Q: What is the target, and where on it does the binder sit?

A: It is bacterial 50S ribosomal protein L7/L12, possibly just one domain of it. The site runs along a largely hydrophobic helical face and extends onto neighbouring strands and loops. All structures and binding outcomes here are computed predictions, with no measured affinities behind them.

Q: These are the starting sequences.

Target: MERDKLHLLKKVIESAENSIISAKEIIADMEGKPVKESRAIKEKAQNLSELEKDRVIEGVFDGESMIGPDNNVYPVHPNYASKSKLIPGDILKLTIDNEGSFIFKQIEPAPRKQITGELVEDNGDFRVIAEGKAYKVLLASITYYKASAGDTVVITVPEEDTENEWAAVENIIKKS

The 72-residue minibinder: NNNMSPFDRAMMRFAQGLAALTRRIIRASERGIRRTRSRHNKAGFERIRTIFRQLLAFVEMVMDILRRDAAQ

Predicted structure:
Amino acid sequence: MERDKLHLLKKVIESAENSIISAKEIIADMEGKPVKESRAIKEKAQNLSELEKDRVIEGVFDGESMIGPDNNVYPVHPNYASKSKLIPGDILKLTIDNEGSFIFKQIEPAPRKQITGELVEDNGDFRVIAEGKAYKVLLASITYYKASAGDTVVITVPEEDTENEWAAVENIIKKS
Amino acid sequence: NNNMSPFDRAMMRFAQGLAALTRRIIRASERGIRRTRSRHNKAGFERIRTIFRQLLAFVEMVMDILRRDAAQ
């Protein structure tokens, strides 16, 4: 959990650095002191053009985030991921609206299956033991269903086994 | 209430500062777009505004994630 947020912090810093570098090059061009045409300049201009053209970005859900074609990590709101039952391999579309908000929409679901398991907890780390594997689940789903260790859980997982251990919670069967 | 770890609080403060700086850059670019008579320089200001609007959107999404985690 802390490692994932450290990775996100790194991505924010890298994005800010690239933005500043691009702005300085644009300012130099406006001052009549254009940077010599080079591969680096062309790559920066292409990245800017892609960001402009791609107010719509497509990427692959990895269990918590969307991985874009630029290898950038775009965090997906946990409530959206939970309610939309996203699983690793789902193709998402990110749209940046006029107010600057990120809007995610699933555009191509990964092949998937439903299996049943038992919810377990170890120091706030929730997993569902199903068919011999321990799947990670979003805390947002556990909170929403008010689930407890020992509950029976129906989860959705990628149809083909992958090394990615994330599952979507479909339903919790609580003791009545 | 605030279930943020010390790391999450530091990250929130960083993101808030970056967002504020980014908004200032966007506003300066908007002034440049309005004031410049040069089509070349106007396009430059527009490009800068676009770059930083996208950075701001990313930073704001990060802050929203941190707030949601704290709120459960």
């Amino acid at each position: 959990m802390e490692r994932d947020k450290l990775h996100l912090l790194k991505k924010v810093i890298e994005s800010a650095e690239n933005s500043i570098i691009s702005a300085k090059e644009i300012i130099a061009d406006m001052e009549g002191k254009p940077v010599k045409e080079s591969r680096a300049i062309k790559e920066k201009a292409q990245n800017l053009s892609e960001l402009e053209k791609d107010r719509v970005i497509e990427g692959v859900f990895d269990g918590e985030s969307m991985i874009g074609p630029d290898n950038n990590v775009y965090p997906v709101h946990p409530n959206y991921a939970s309610k939309s039952k996203l699983i690793p391999g789902d193709i998402l579309k990110l749209t940046i609206d006029n107010e600057g908000s990120f809007i995610f929409k699933q555009i191509e679901p990964a092949p998937r299956k439903q299996i049943t398991g038992e919810l377990v907890e170890d120091n706030g780390d929730f997993r569902v033991i199903a068919e011999g594997k321990a799947y990670k689940v979003l805390l947002a789903s556990i909170t929403y269903y008010k689930a407890s260790a020992g509950d029976t859980v129906v989860i959705t997982v990628p149809e083909e086994d992958t090394e990615n251990e994330w599952a979507a919670v479909e339903n919790i069967i609580k003791k009545s | 209430n605030n279930n943020m770890s010390p790391f999450d609080r530091a990250m929130m403060r960083f993101a808030q500062g970056l967002a504020a700086l980014t908004r200032r850059i966007i506003r300066a670019s908007e002034r440049g777009i309005r004031r410049t008579r040069s089509r070349h320089n106007k396009a430059g200001f527009e490009r800068i505004r676009t770059i930083f609007r996208q950075l701001l959107a990313f930073v704001e999404m990060v802050m929203d994630i941190l707030r949601r985690d704290a709120a459960q």

How do they fit together?

A: The binder's first helix lays Phe7, Met11 and Phe14 against the start of the target helix, around Leu9. Its second helix runs from target Met30 back to Lys5. This design is the initial reference, and each variant is built on and compared with the best design so far.

Q: Is the interaction with the target likely to be reinforced by Ile48Met?

A: No, it is predicted to stay much as it is. On the binder's second helix, methionine covers the same target residues as isoleucine: Ala23, Ile26 and Ile27. The pose shifts, and binder Phe52 and Ala57 lose some packing. This greasy patch seems to accept either a branched or a flexible hydrophobic side chain.

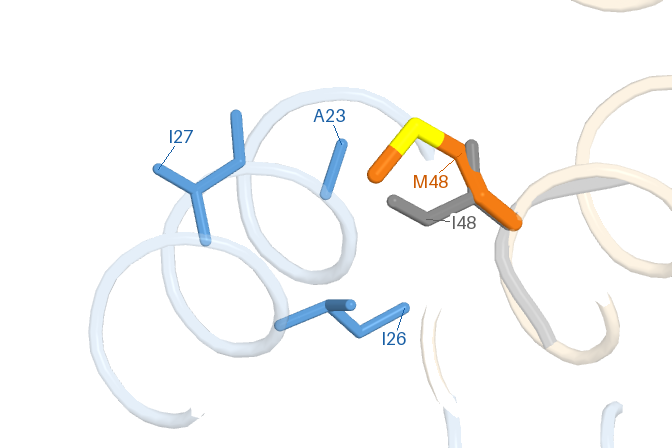
Ile48Met beside target Ala23, Ile26 and Ile27, with the old binder overlaid on the new pose, the old side chain gray, the new one orange and target residues blue. Dashes in these pictures mark polar contacts in a single prediction; a bond that most other predictions lack is treated as absent in the text.

Q: Can you tell me whether Arg47Glu improves or worsens binding?

A: Neither; it looks neutral in the prediction. Like arginine, the glutamate rests on target Ile26, and it adds contact with His77 and a salt bridge to the target's Arg39. The binder shifts, bringing its own Arg39 against target Leu139. These additions yield no clear gain, so the reference stays.

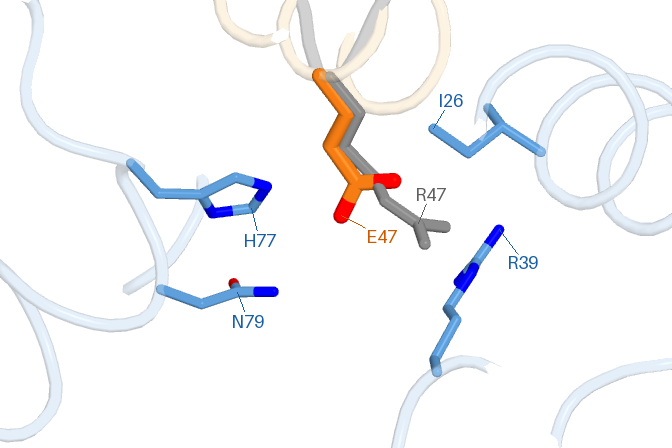
Arg47Glu with target Ile26, Arg39, His77 and Asn79, the old binder overlaid on the new pose.

Q: Does Lys42Arg favour binding or disfavour it?

A: Neither, the model suggests. At this second-helix position, neither lysine nor arginine makes lasting contact with the target, and the positive charge is conserved.

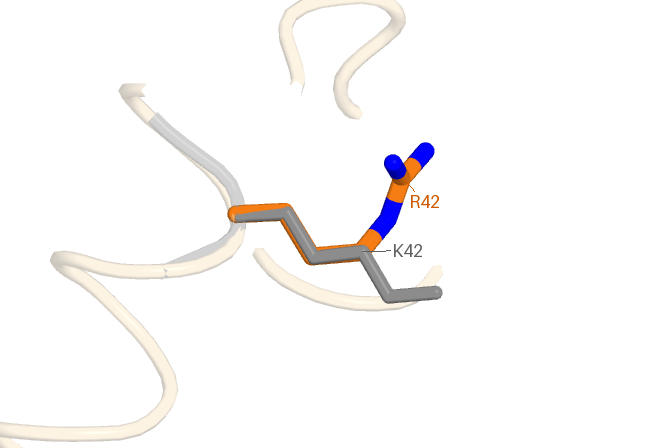
Lys42Arg, with the old binder overlaid on the new pose and no target residue near enough to draw.

Q: In the computational model, does Ala43Glu tighten or loosen the complex?

A: Neither; the modelled complex holds about as well as before. Binder Ala43 has no consistent target partner in this pose, and the longer, charged glutamate finds none either.

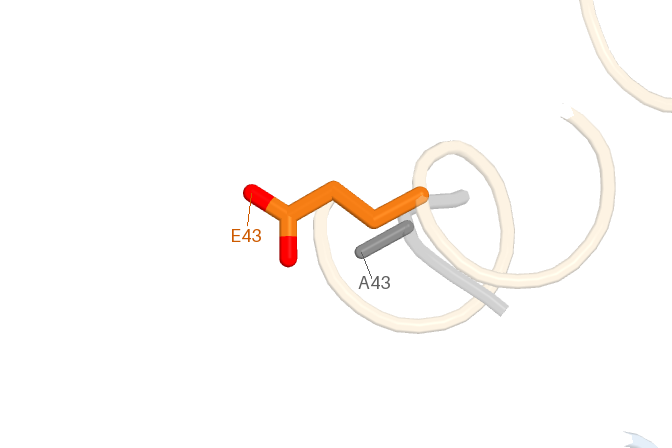
Ala43Glu, with no target residue near enough to draw.

Q: Would Ile51Thr disrupt binding?

A: No, it enhances predicted binding. Isoleucine, midway along the second helix, lies against target Ser19 and Leu48; threonine keeps only Ser19. The pose shifts, so that binder Arg39 meets target Phe126 and hydrogen-bonds to the Ala147 backbone, while binder His40 settles on Met30. A smaller, polar residue may suit the neighbouring serine and let the helix seat better. This variant becomes the reference.

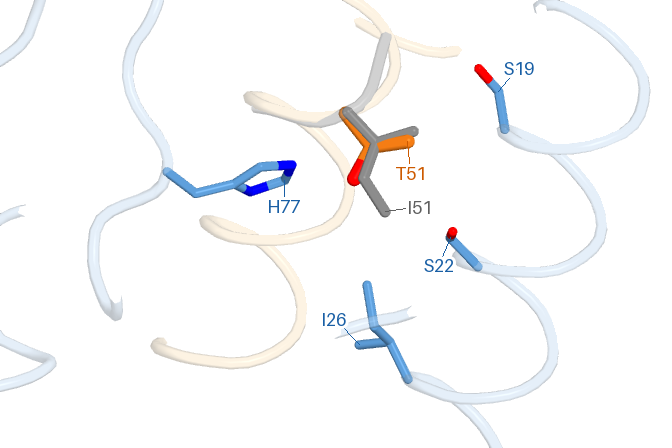
Ile51Thr with target Ser19, Ser22, Ile26 and His77, the old binder overlaid on the new pose.

Q: On this reference, is the interaction likely to be reinforced by Lys42Arg?

A: No, the prediction leaves it about the same. Binder Lys42 now reaches target Leu139. Arginine keeps that contact and adds hydrogen bonds to the backbone of Asn123 and Gly124. Such bonds may gain little over those the same groups can make with water.

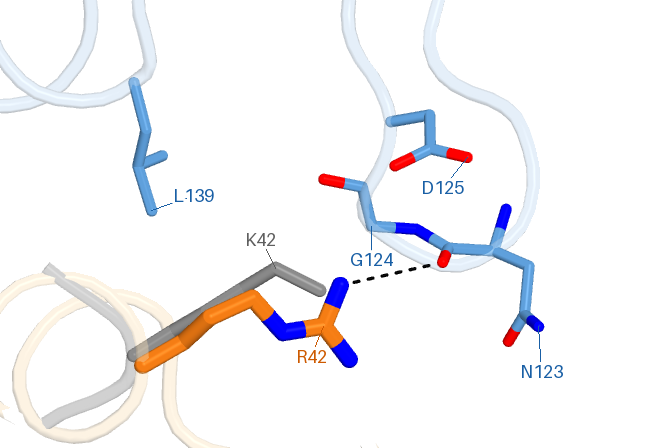
Lys42Arg with target Asn123, Gly124, Asp125 and Leu139.

Q: Does Phe7Tyr improve or worsen binding?

A: It worsens predicted binding. Phenylalanine, early in the first helix, nestles against target Glu2, Lys5 and Leu6, whereas tyrosine retains only Lys5. Binder Met11 also loses target Leu8, and binder Leu66 loses Lys5. The added hydroxyl probably fits poorly there, displacing the ring and unsettling its neighbours.

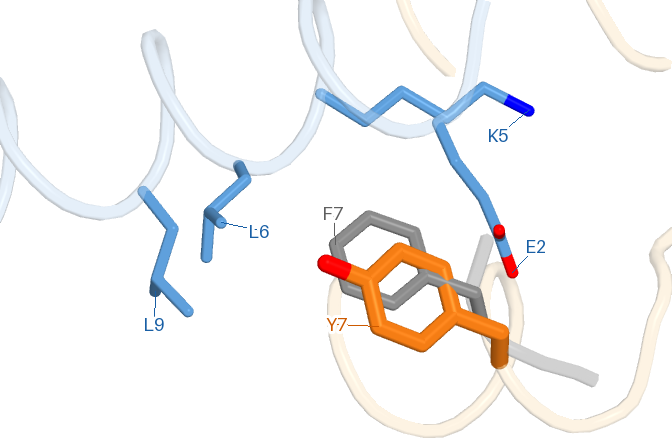
Phe7Tyr with target Glu2, Lys5, Leu6 and Leu9.

Q: Does Arg39Leu+Arg47Glu favour binding or disfavour it?

A: It favours binding in the model. At binder position 39, leucine gives up arginine's hydrogen bond to the Ala147 backbone but covers both target Phe126 and Leu139, a natural match for a hydrophobic side chain. At 47, glutamate trades arginine's salt bridge with target Asp29 for contact with His77, Pro78 and Asn79. It hydrogen-bonds to His77 and to both the side chain and backbone of Asn79, while staying on Ile26. Binder Thr50 also gains target Val76.

Arg47Glu alone was neutral before Thr51 was present, and Arg39Leu is never seen alone, so the credit cannot be divided. Both mutations join Thr51 in the new reference.

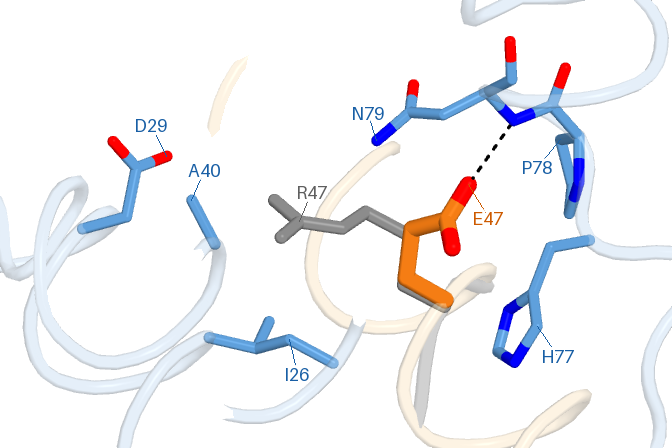
Arg47Glu with target Ile26, Asp29, His77, Pro78 and Asn79.

Q: Does Asn41Asp tighten or loosen the modelled complex?

A: Neither; predicted binding is about level. Both side chains lean on target Met30, and they are nearly the same shape, so the added charge seems unimportant. Binder Ile48 gains target Ile27, while the first helix sheds a little packing.

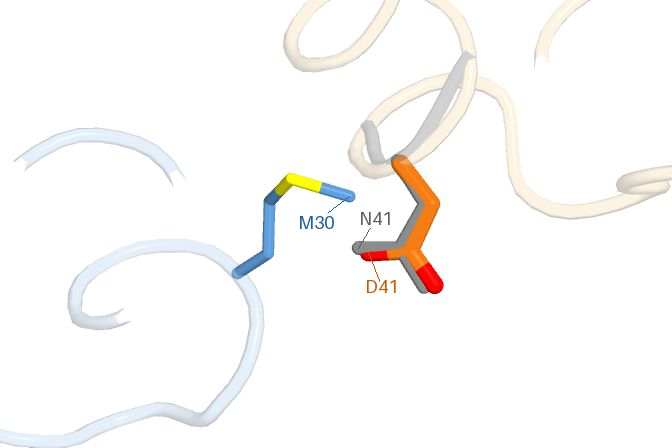
Asn41Asp beside target Met30.

Q: Would Gln54Gly disrupt binding?

A: Yes, predicted binding is weakened. The binder's glutamine hydrogen-bonds to the backbone of target Pro75 and lies against Pro75 and Phe102. Glycine only grazes them, and binder Thr50 loses target Val76. The likely cost is the missing side chain and its hydrogen bond, perhaps compounded by glycine's tendency to destabilise helices.

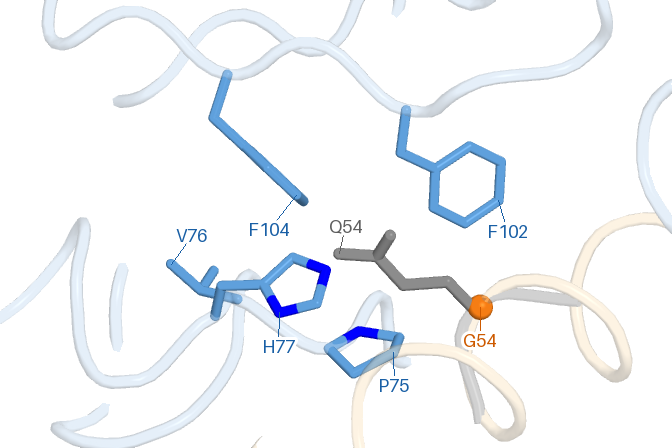
Gln54Gly with target Pro75, Val76, His77, Phe102 and Phe104.

Q: Is the interaction likely to be reinforced by Gln54Leu+Leu55Met?

A: No, it is predicted to be undermined. Leu54 touches more of the target, adding Tyr74, His77 and Phe104, but cannot make glutamine's hydrogen bond to Pro75. Met55 keeps target Ala16 and loses Ser15, and binder Glu47 no longer bonds to His77. Either mutation could be responsible, though the missing Pro75 bond is shared with the glycine variant. Broader hydrophobic contact evidently need not help.

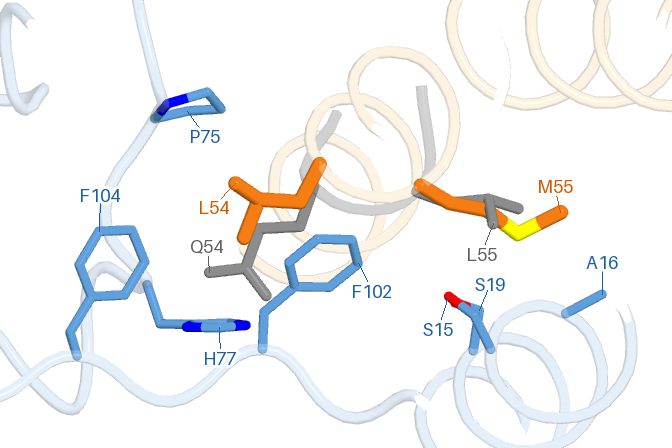
Gln54Leu+Leu55Met with target Ser15, Ala16, Pro75, His77, Phe102 and Phe104.

Q: Can you tell me whether Leu39Tyr improves or worsens binding?

A: Neither; the computed effect looks neutral. Tyrosine covers target Phe126 and Leu139 as leucine does, and adds a hydrogen bond to Glu121. The patch appears to accept an aliphatic or an aromatic partner, with no clear reward for the extra bond. Leu39 stays.

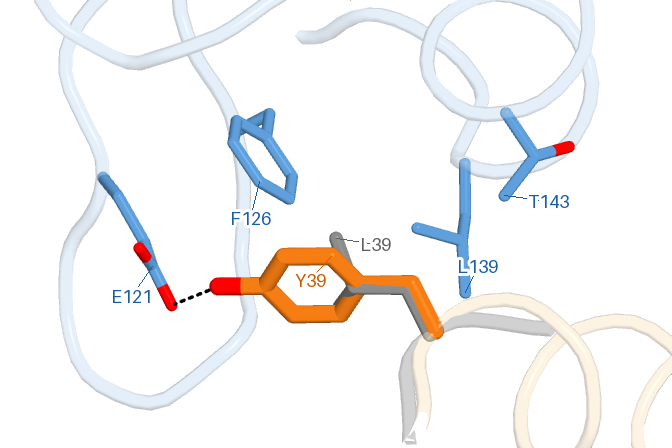
Leu39Tyr with target Glu121, Phe126, Leu139 and Thr143.

Q: Does Val59Leu favour binding or disfavour it?

A: Neither, it seems from the model. Both residues merely brush target Val12 from the second helix. Binder Phe14 gains contact with Val12, while Phe7, Asp8 and Met11 lose some packing. Position 59 is probably too peripheral for a slightly larger side chain to matter.

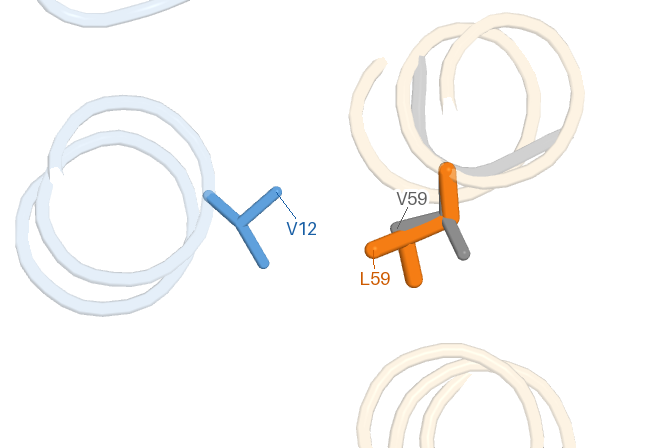
Val59Leu beside target Val12.

Q: In the model, does Phe7Asn+Thr50His tighten or loosen the complex?

A: It loosens the modelled complex greatly. Small, polar Asn7 keeps none of phenylalanine's contacts with target Glu2, Lys5 and Leu6. Thr50 fits along the target loop from Pro75 to Pro78, but the bulkier histidine holds only Pro75 and His77. Binder Leu39 and Ala43 also leave target Leu139, and Glu47 leaves Pro78. Separate parts of the interface suffer together, so neither mutation can be blamed alone.

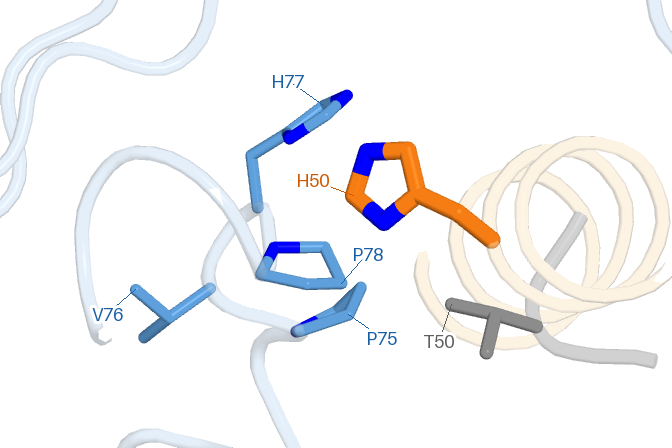
Thr50His with target Pro75, Val76, His77 and Pro78.

Q: Would Phe45Pro disrupt binding?

A: Yes, severely, according to the prediction. Proline still touches target Met30, as phenylalanine does, but it lacks the backbone hydrogen a helix needs and probably distorts the second helix. Consistent with that, binder His40 loses its bond to the target Asp29 backbone and Asn41 leaves Met30. A new bond from binder Thr51 to target His77 does not compensate.

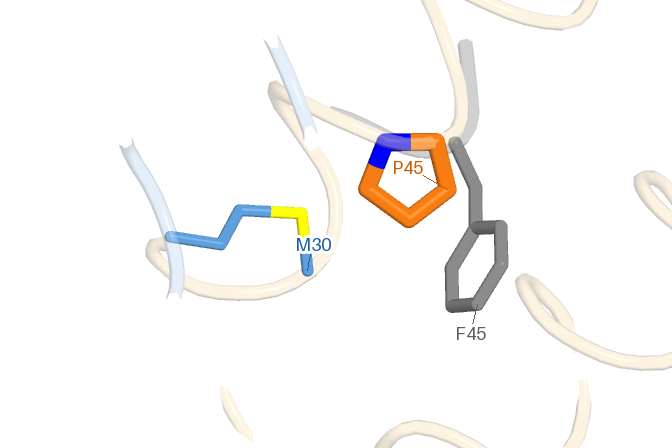
Phe45Pro beside target Met30.

Q: Is the interaction likely to be reinforced by Glu46His+Arg53Phe?

A: No, the model has it undermined. Binder Glu46 rests on target Leu139, whereas histidine only skims Leu139 and Pro78. Phe53 meets target Pro75 just as arginine does, so the ring adds no partner. Binder Leu39 also loses Leu139, and Met11 loses Leu8. Poorer coverage of Leu139 is a plausible cause, but the mutations are not separated.

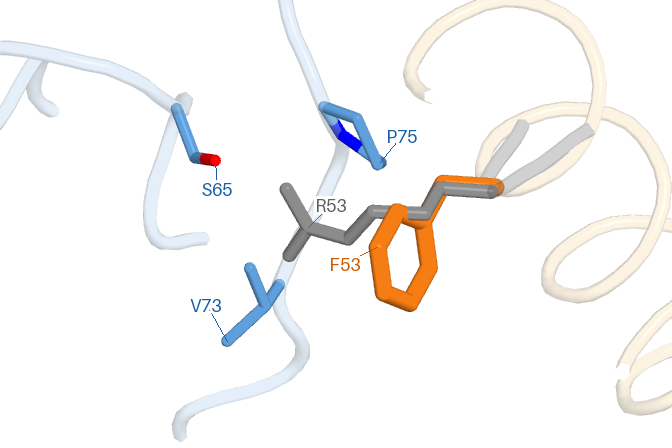
Arg53Phe with target Ser65, Val73 and Pro75.

Q: Does Glu47Leu+Thr50Ile improve or worsen binding?

A: It worsens computed binding. Leu47 keeps target Ile26 and Pro78 but cannot form glutamate's hydrogen bonds to His77 and Asn79. Ile50 keeps Pro75 and Pro78 while losing Val76 and His77. Taken together, they suggest that this loop prefers polar partners to purely hydrophobic ones.

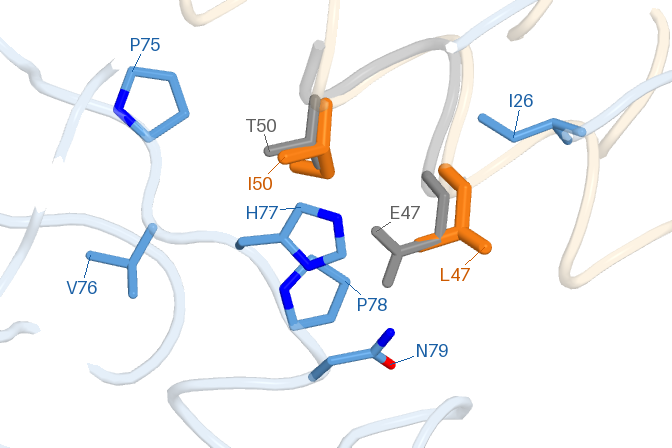
Glu47Leu+Thr50Ile with target Ile26, Pro75, Val76, His77, Pro78 and Asn79.

Q: Does Phe58Ile favour binding or disfavour it?

A: Neither, as far as the prediction shows. The binder's phenylalanine spans target Lys11, Val12, Ser15, Ile96 and Gly100, while isoleucine reaches only Gly100 and Phe102. The contacts do not explain why so much lost packing costs so little. The reference stays.

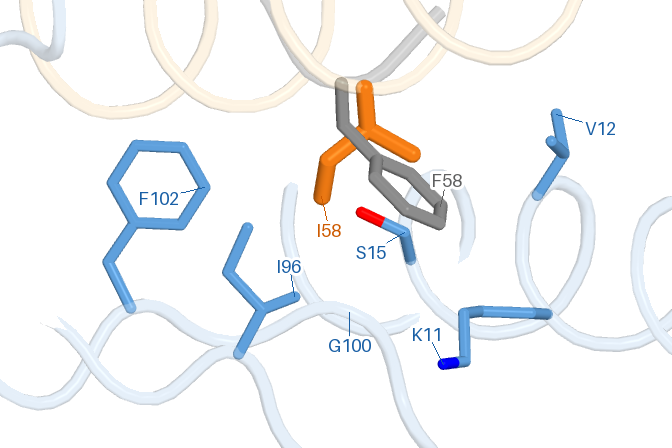
Phe58Ile with target Lys11, Val12, Ser15, Ile96, Gly100 and Phe102.

Q: Which design is best overall?

A: The one carrying Arg39Leu+Arg47Glu+Ile51Thr. It is predicted to bind far better than the starting design, with a confidently modelled interface.

Its sequence is: NNNMSPFDRAMMRFAQGLAALTRRIIRASERGIRRTRSLHNKAGFEEIRTTFRQLLAFVEMVMDILRRDAAQ

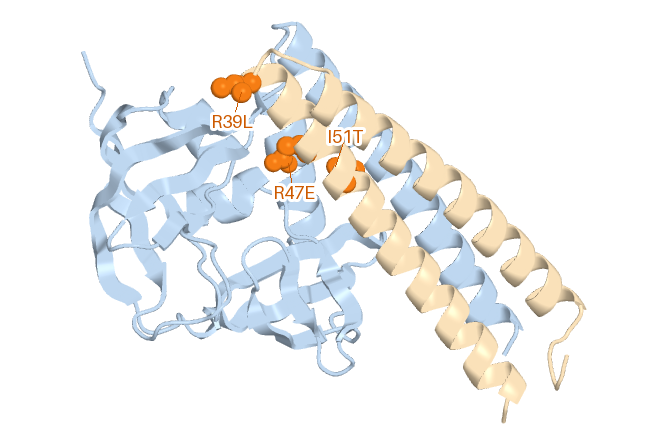
The whole final complex, with the target pale blue, the binder pale orange and the side chains that differ from the start as orange spheres.

Q: What does this target want from a binder?

A: The predictions favour hydrophobic packing along the target helix, with well-placed polar groups facing its Pro75 to Asn79 loop. On the binder, that means phenylalanine at 7 against target Lys5 and Leu6, leucine or tyrosine at 39 over Phe126 and Leu139, and a small polar residue such as threonine at 51 beside Ser19. Facing the loop, they favour Glu47 and Gln54 as hydrogen-bonding partners and compact Thr50, although the evidence for 47 and 50 comes from paired mutations. Binder Met11, Phe14 and Phe52 also pack on the target helix but are never varied. Positions 41, 42, 43, 48, 58 and 59 tolerate the substitutions tried.

The predictions argue against proline within the second helix, glycine at 54, tyrosine at 7, and combinations that uncover target Leu139 or exchange the loop's hydrogen bonds for hydrophobic bulk.